The target is a DUF4303 domain-containing protein from an unclassified Lysinibacillus, possibly a single domain of it: MQKAQASFDYIKLEAAIVLEMEQALQTYRAMYDDLYIVALDCSSDLWSIGLMANTKTYLAEQADKDAEDYWYYKYCEEEWCIFATFDKLSAEMHQYMKKLHDTTDDTEHFEQHRATIIATCKKALCQLIASPFYQAYTDILLTFNVREYLEQEERIAIFERLNGAVRAQEYAEHIEEFV

The starting design is a 69-residue minibinder: RRIELSDRALALAQRALDEHPDFYDARAALLSELNADGDPADPDRRRVMSLLFSPESGRAFFERLRARR

Predicted complex (target, then binder):
């Protein structure tokens, strides 16, 4: 017999995202000293969560700075060189969605859960950038996306919140070239 | 962007389809197997993982693989 879990532990998820992002930043900075951007990335159906990242070297291999498609390669996470999933977090999200999918067809509940997951991810990243840990990584741009779901305006607002208005100018100016 | 899938990536994808008739379970299994691969920057690994992260692209990818068998 299978029955729906009444709740998902968003507070636990928030803390776990901070830990996964910290571990990922340490790992990938050690592997790639020219890491310039990292994104927390969530599938629109909420079954998986992970990380996309890029290096200055890989960007230069894809496009010259004066190329028409330079901004596409710089900011479109689908073109970046690193993708990893957070398997334990994804398994927890998968398990909840499987139970929810099997026991309810309440679209409003799914949409509320998605909104809460998005808010939780944003809160985790805000906590990360405010932490003493992150001071060694302030040269890296940080962002968050939900594949095929977030609007341009929201993507810009997230980027600005995480990186500051000055660094967000380039992203906002060129967003139509990579969305 | 042009990517040729390695024999390893294709074999992992075929195994996931053989072991898991449900799309969500097959996707989770394949993502986990690819994530465990030793090179996070491997273009085949990265491209397949990225396709799977989109539900529509992931379903289309698995449909193409089933047709090849």
């Amino acid at each position: 017999m299978q029955k729906a879990q009444a709740s998902f532990d968003y507070i636990k998820l928030e803390a776990a995202i901070v830990l996964e992002m910290e571990q990922a930043l340490q790992t990938y900075r050690a592997m790639y000293d020219d890491l310039y951007i990292v994104a927390l990335d969530c599938s629109s159906d909420l079954w998986s969560i992970g990380l996309m990242a890029n290096t200055k070297t890989y960007l230069a291999e894809q496009a010259d700075k004066d190329a028409e498609d330079y901004w596409y390669y710089k900011y479109c996470e689908e073109e970046w060189c690193i993708f990893a999933t957070f398997d334990k977090l994804s398994a927890e999200m998968h398990q909840y969605m499987k139970k929810l999918h099997d026991t309810t067809d309440d679209t409003e509940h799914f949409e509320q859960h998605r909104a809460t997951i998005i808010a939780t991810c944003k809160k985790a990243l805000c906590q990360l950038i405010a932490s003493p840990f992150y001071q060694a990584y302030t040269d890296i741009l940080l962002t968050f996306n939900v594949r095929e779901y977030l609007e341009q305006e929201e993507r810009i607002a997230i980027f600005e919140r995480l990186n500051g208005a000055v660094r967000a100018q380039e992203y906002a100016e060129h967003i139509e070239e990579f969305v | 962007r042009r990517i040729e899938l390695s024999d390893r990536a294709l074999a992992l994808a075929q195994r996931a389809l053989d072991e898991h008739p449900d799309f969500y379970d097959a996707r989770a299994a394949l993502l986990s197997e690819l994530n465990a691969d030793g090179d996070p920057a491997d273009p085949d690994r990265r491209r397949v993982m990225s396709l799977l992260f989109s539900p529509e692209s992931g379903r289309a990818f698995f449909e193409r693989l089933r047709a090849r068998r």

The site spans the target's strands and loops at D41–G50 and E77–T85, the helical stretch D87–H101, and nearby residues including Y28, M31, R147 and E148. Binder helix 2 lies against target W47, T85 and H94, while helix 3 runs along target F83. Nothing here was made or assayed, so all structures and binding effects are computed. Each step edits the best design so far, called the template.

Step 1 is R45N/S50N, and predicted binding is better than that of the starting design. In helix 3, binder N50 keeps the serine's contacts with target F83 and R147, and adds packing and a backbone hydrogen bond with target E78. An amide can both donate and accept, which may suit this polar patch. Binder N45 loses the arginine's hydrogen bond to the target F83 backbone, but binder P40 gains one. The pair becomes the template.

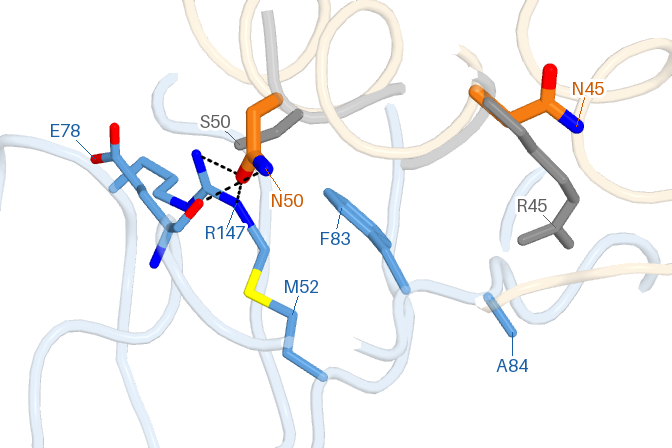
S50N and R45N near target E78, F83 and R147, with old side chains in gray, new ones in orange and target residues in blue. Throughout, dashed lines are the polar contacts of just the one model drawn; the text counts only contacts that most of the models share.

Step 2, R1Q/A28E/S54L/P55T, lowers predicted binding sharply, and no reliable pose emerges. In the template, binder A28 rests on target H94, S54 hydrogen-bonds to target E148 and P55 sits against target D45, while R1 has no lasting contact. Leucine cannot supply the serine's side-chain hydrogen bond, which may contribute. The edits are dropped.

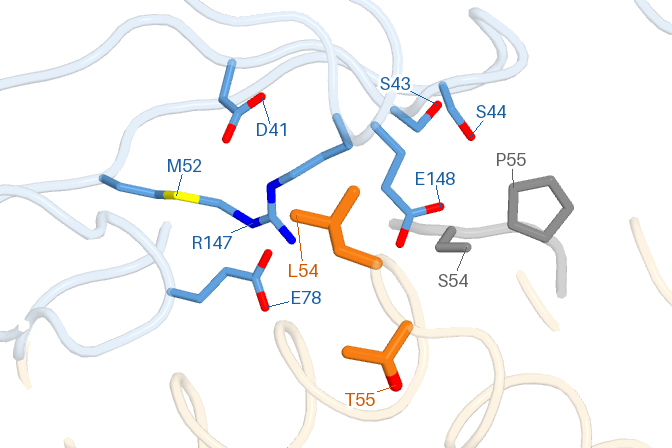
S54L and P55T, laid onto the earlier design's pose, near target S44, R147 and E148.

After step 3, D25Q/L31Q/A41L/P55K, the binder is expected to bind far more loosely, again with an uncertain placement. Binder D25 in helix 2 hydrogen-bonds to target H94 and forms a salt bridge with target K98, a charge pairing that glutamine cannot make. The other edits replace the proline against target D45 and residues that only graze the target. The cause is not isolated, and the template stands.

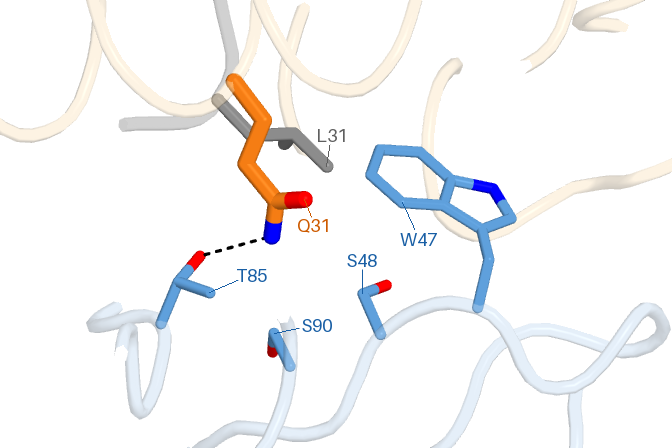
L31Q near target W47, S48, T85 and S90.

Predicted binding after step 4, Y24H/A28F/D37Q/P55V, is better than that of the template. Where alanine reached only target H94, binder F28 covers target S90, A91 and H94, plausibly burying more helix surface. In helix 4, binder V55 stays against target D45 and adds a backbone hydrogen bond to target S44, perhaps using the NH that proline lacks. Binder H24 keeps target W47 but loses H101, and Q37 makes no stable contact. All four edits are carried forward.

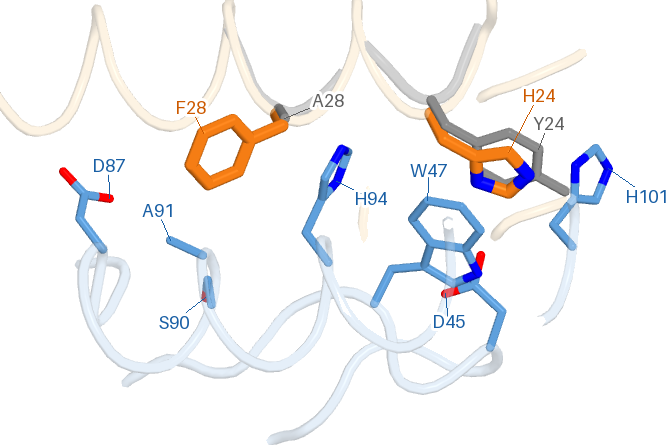
Y24H and A28F near target W47, S90, A91, H94 and H101.

In step 5, D25A/F53Y lowers predicted binding. Binder F53 in helix 3 occupies a pocket lined by target D41–S43, S48–G50 and R147. Tyrosine stays there and adds hydrogen bonds to target T85 and the backbone of I49 and G50, while binder A25 gives up the bonds to target H94 and K98. Either the new bonds fail to offset that loss or the hydroxyl is itself costly to bury. Neither edit is kept.

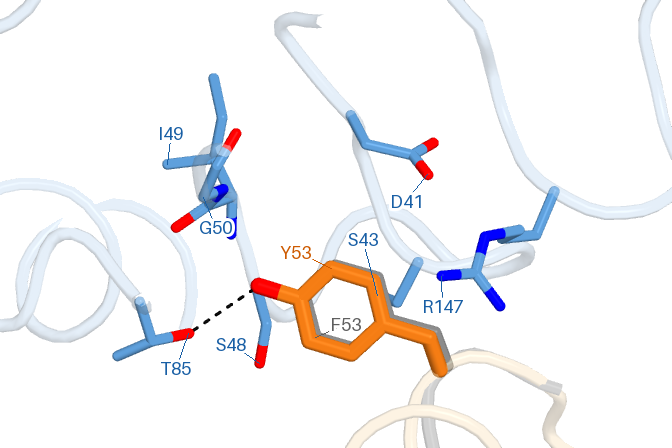
F53Y among target S48, I49, G50, T85 and R147.

After step 6, D25G/F53L, the binder is expected to bind much more loosely and has no dependable pose. Glycine removes the salt bridge to target K98 and tends to destabilize helices, while leucine probably fills the pocket less fully than a flat ring. Either could explain the result, and the template is retained.

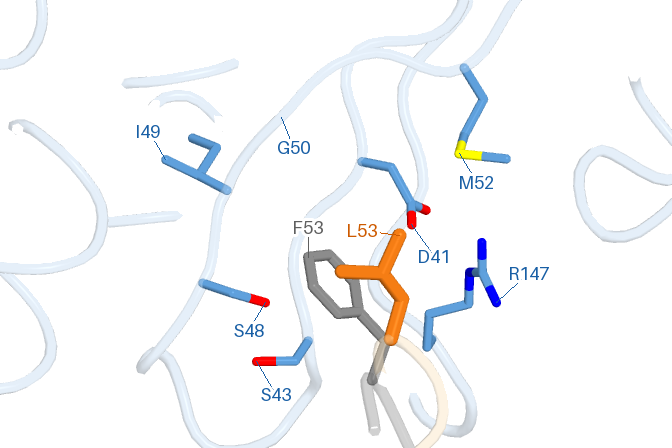
F53L near target D41, S43, S48, I49 and R147.

Predicted binding after step 7, P40M/R46M, is worse than that of the template. Binder P40, in a loop, lies against target Y28 and pairs its backbone with target F83; methionine does neither, perhaps because the loop needs proline's rigidity. In helix 3, binder M46 trades the arginine's hydrogen bonds to target Y58 and the W80 backbone for packing along target C81–F83. Both edits are discarded.

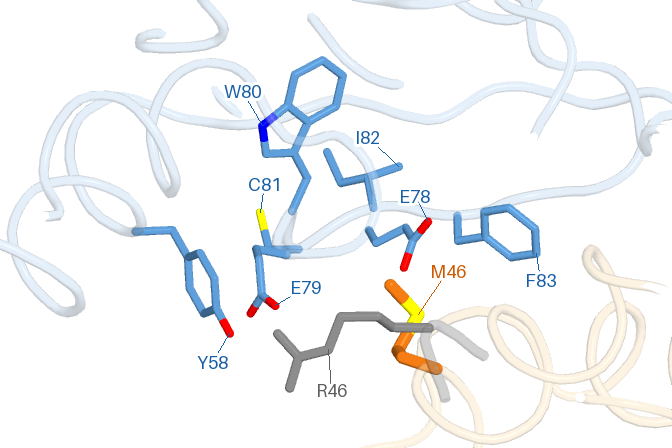
R46M near target Y58, W80, C81, I82 and F83.

Step 8, L31I/P40I/R46N/S54H, lowers predicted binding. Binder I40 still meets target Y28 but loses the backbone bond to F83, and binder N46 exchanges the arginine's hydrogen bonds for one to the target C81 backbone. Binder I31 settles against target T85, and H54 hydrogen-bonds to target E78, R147 and E148. These gains may be outweighed by the losses at binder positions 40 and 46. The template is unchanged.

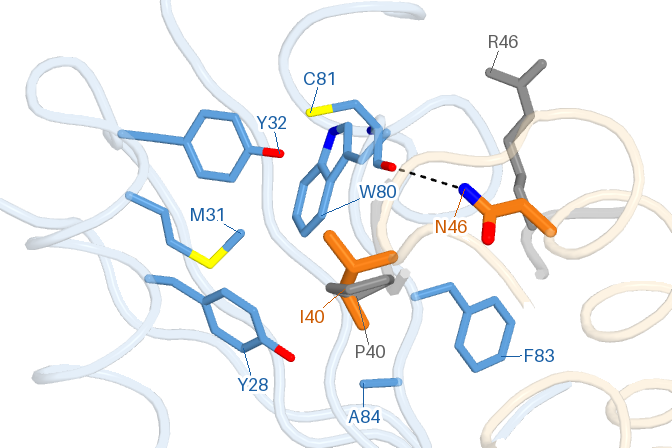
R46N and P40I near target Y28, W80, C81 and F83.

After step 9, R46V/M49L, the binder is expected to bind about as before. Binder V46 gives up the arginine's hydrogen bonds and rests on target I82 and F83, so those bonds appear dispensable. Binder L49 touches only target F83, whereas the longer methionine also reaches A84 and T85. A gain and a loss may cancel, and the pair is not adopted.

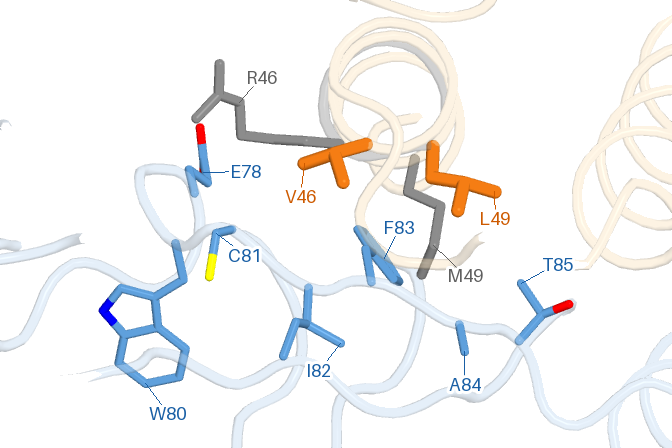
R46V and M49L along target I82, F83, A84 and T85.

Predicted binding after step 10, H24R/N45Y, is worse than that of the template. Binder R24 leaves target W47 to hydrogen-bond with target H101. Binder Y45 loses the packing and backbone hydrogen bond that the asparagine makes with target F83 in this template. Giving up either aromatic neighbor could account for the decline, and the edits are set aside.

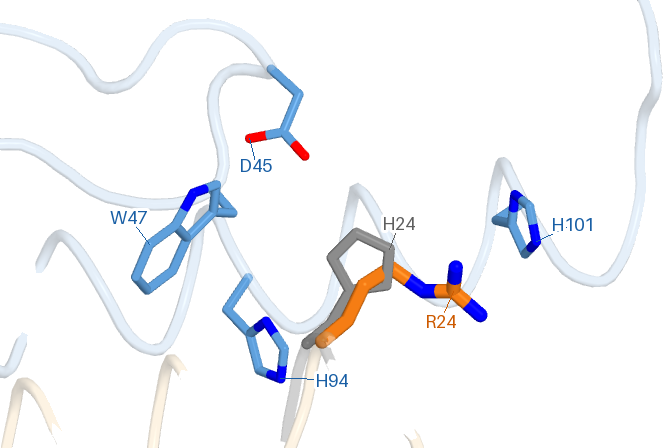
H24R near target D45, W47, H94 and H101.

In step 11, F28Y/R46H lowers predicted binding. Binder Y28 covers the same target residues as phenylalanine, with no new bond from its hydroxyl. Binder H46 lies along target C81–F83 and bonds to the C81 backbone in place of the arginine's links to target Y58 and W80. The contacts do not clearly explain the drop, and the template stays.

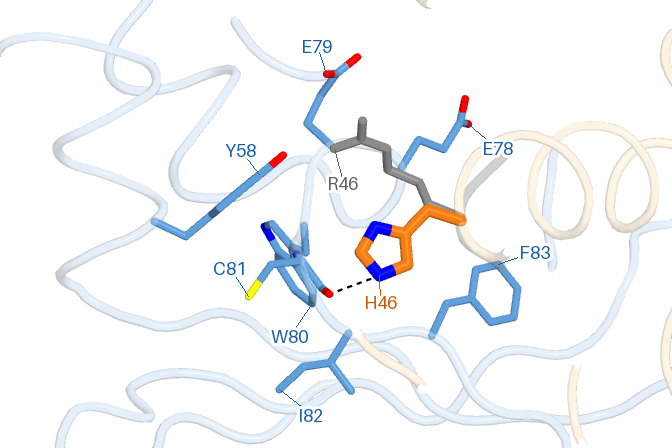
R46H near target Y58, W80, C81, I82 and F83.

After step 12, N45K/R46V, the binder is expected to bind more tightly. Binder V46 again rests on target I82 and F83, while K45 only brushes F83. Binder N35 gains a hydrogen bond to target T85, P40 reaches target M31 and F53 regains target F83. A compact nonpolar side chain may let helix 3 seat better, and the contrast with step 9 suggests that retaining binder M49, adding K45, or both, also matters. The pair enters the template.

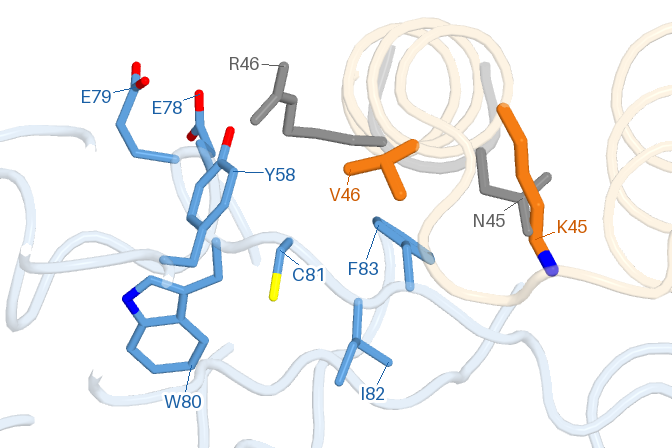
R46V and N45K near target Y58, W80, I82 and F83.

Predicted binding after step 13, L31S/D39E/M49V/V55M, is worse than that of the template. Binder V49 falls short of target A84 and T85, and M55 loses the packing on target D45, although S31 still meets T85. The pose shifts: binder E39 engages target Y28 and M31, and binder P40 loses both. New polar contacts apparently do not repay the lost packing, and none of the edits is kept.

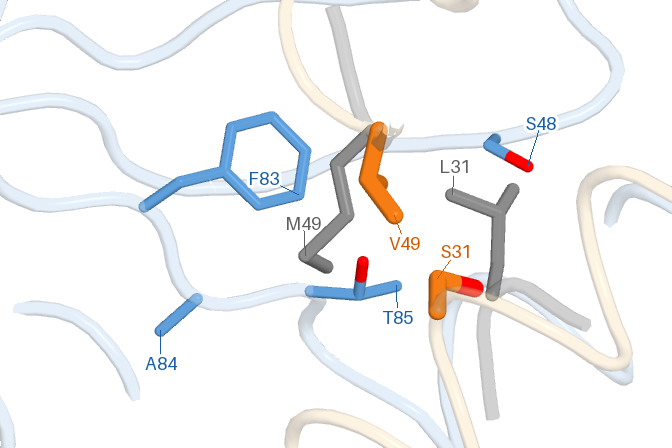
M49V and L31S near target S48, F83, A84 and T85.

Step 14, F28A/V55G, lowers predicted binding. Binder A28 leaves target S90 and A91 uncovered and only skims H94. Binder G55 keeps the backbone bond to target S44 but has no side chain to lay against D45. This suggests that side-chain bulk matters at one or both positions, and the template is retained.

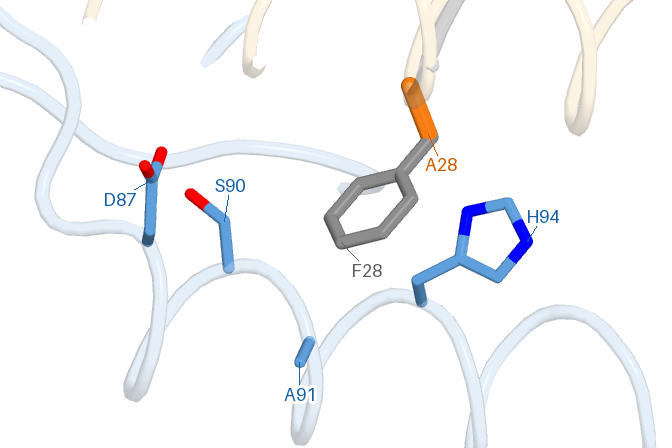
F28A near target D87, S90, A91 and H94.

After step 15, P40V/M49I/F53H/S54E, the binder is expected to bind far more loosely. Binder H53 hydrogen-bonds to target D41 and S48 but loses much of the pocket packing, including target I49 and F83. Binder E54 forms a salt bridge with target R147, yet probably suffers repulsion from target E78 and E148. Binder V40 loses the proline's contacts, and I49 reaches only target F83. The edits are rejected.

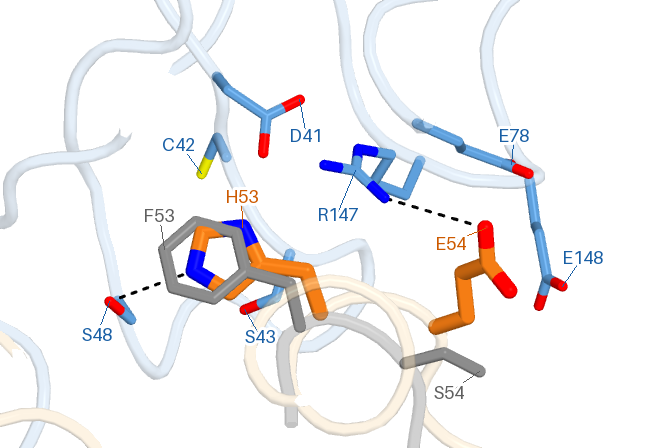
F53H and S54E near target D41, S48, E78, R147 and E148.

The best design is the template from step 12, which carries Y24H/A28F/D37Q/R45K/R46V/S50N/P55V. It is predicted to bind far better than the starting design, with a confidently modelled interface.

Its sequence is: RRIELSDRALALAQRALDEHPDFHDARFALLSELNAQGDPADPDKVRVMNLLFSVESGRAFFERLRARR

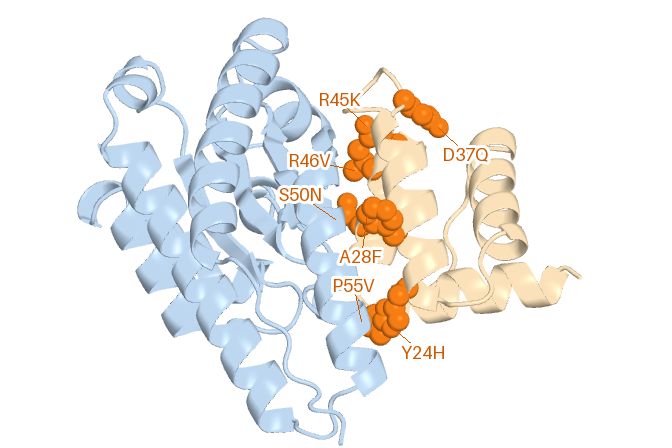
The final complex, with the target in pale blue, the binder in pale orange and side chains that differ from the start as orange spheres.

Because the edits came in groups, the preferences at single positions are inferences. The predictions favor a nonpolar core, with binder F53 in the pocket by target S43, S48 and I49, a long M49 across target F83–T85, a compact V46 on target I82 and F83, and P40 against target Y28 and M31. On helix 2 they favor an aromatic F28 over target S90, A91 and H94, and a ring at position 24 against target W47. Binder V55 offers both a backbone bond to target S44 and packing on D45.

Around this core, the favored design pairs binder D25 with target H94 and K98, and binder R27 with target D45. Neutral polar residues supply hydrogen bonds, from binder N35 to target T85 and D87, N50 to target R147, and S54 to target E148. The predictions disfavor designs that remove the charge at binder position 25, replace P40 or F53, shorten M49 to a β-branched residue, strip the side chains at 28 and 55, or put an acid at 54. Added hydrogen bonds do not rescue designs that give up these features.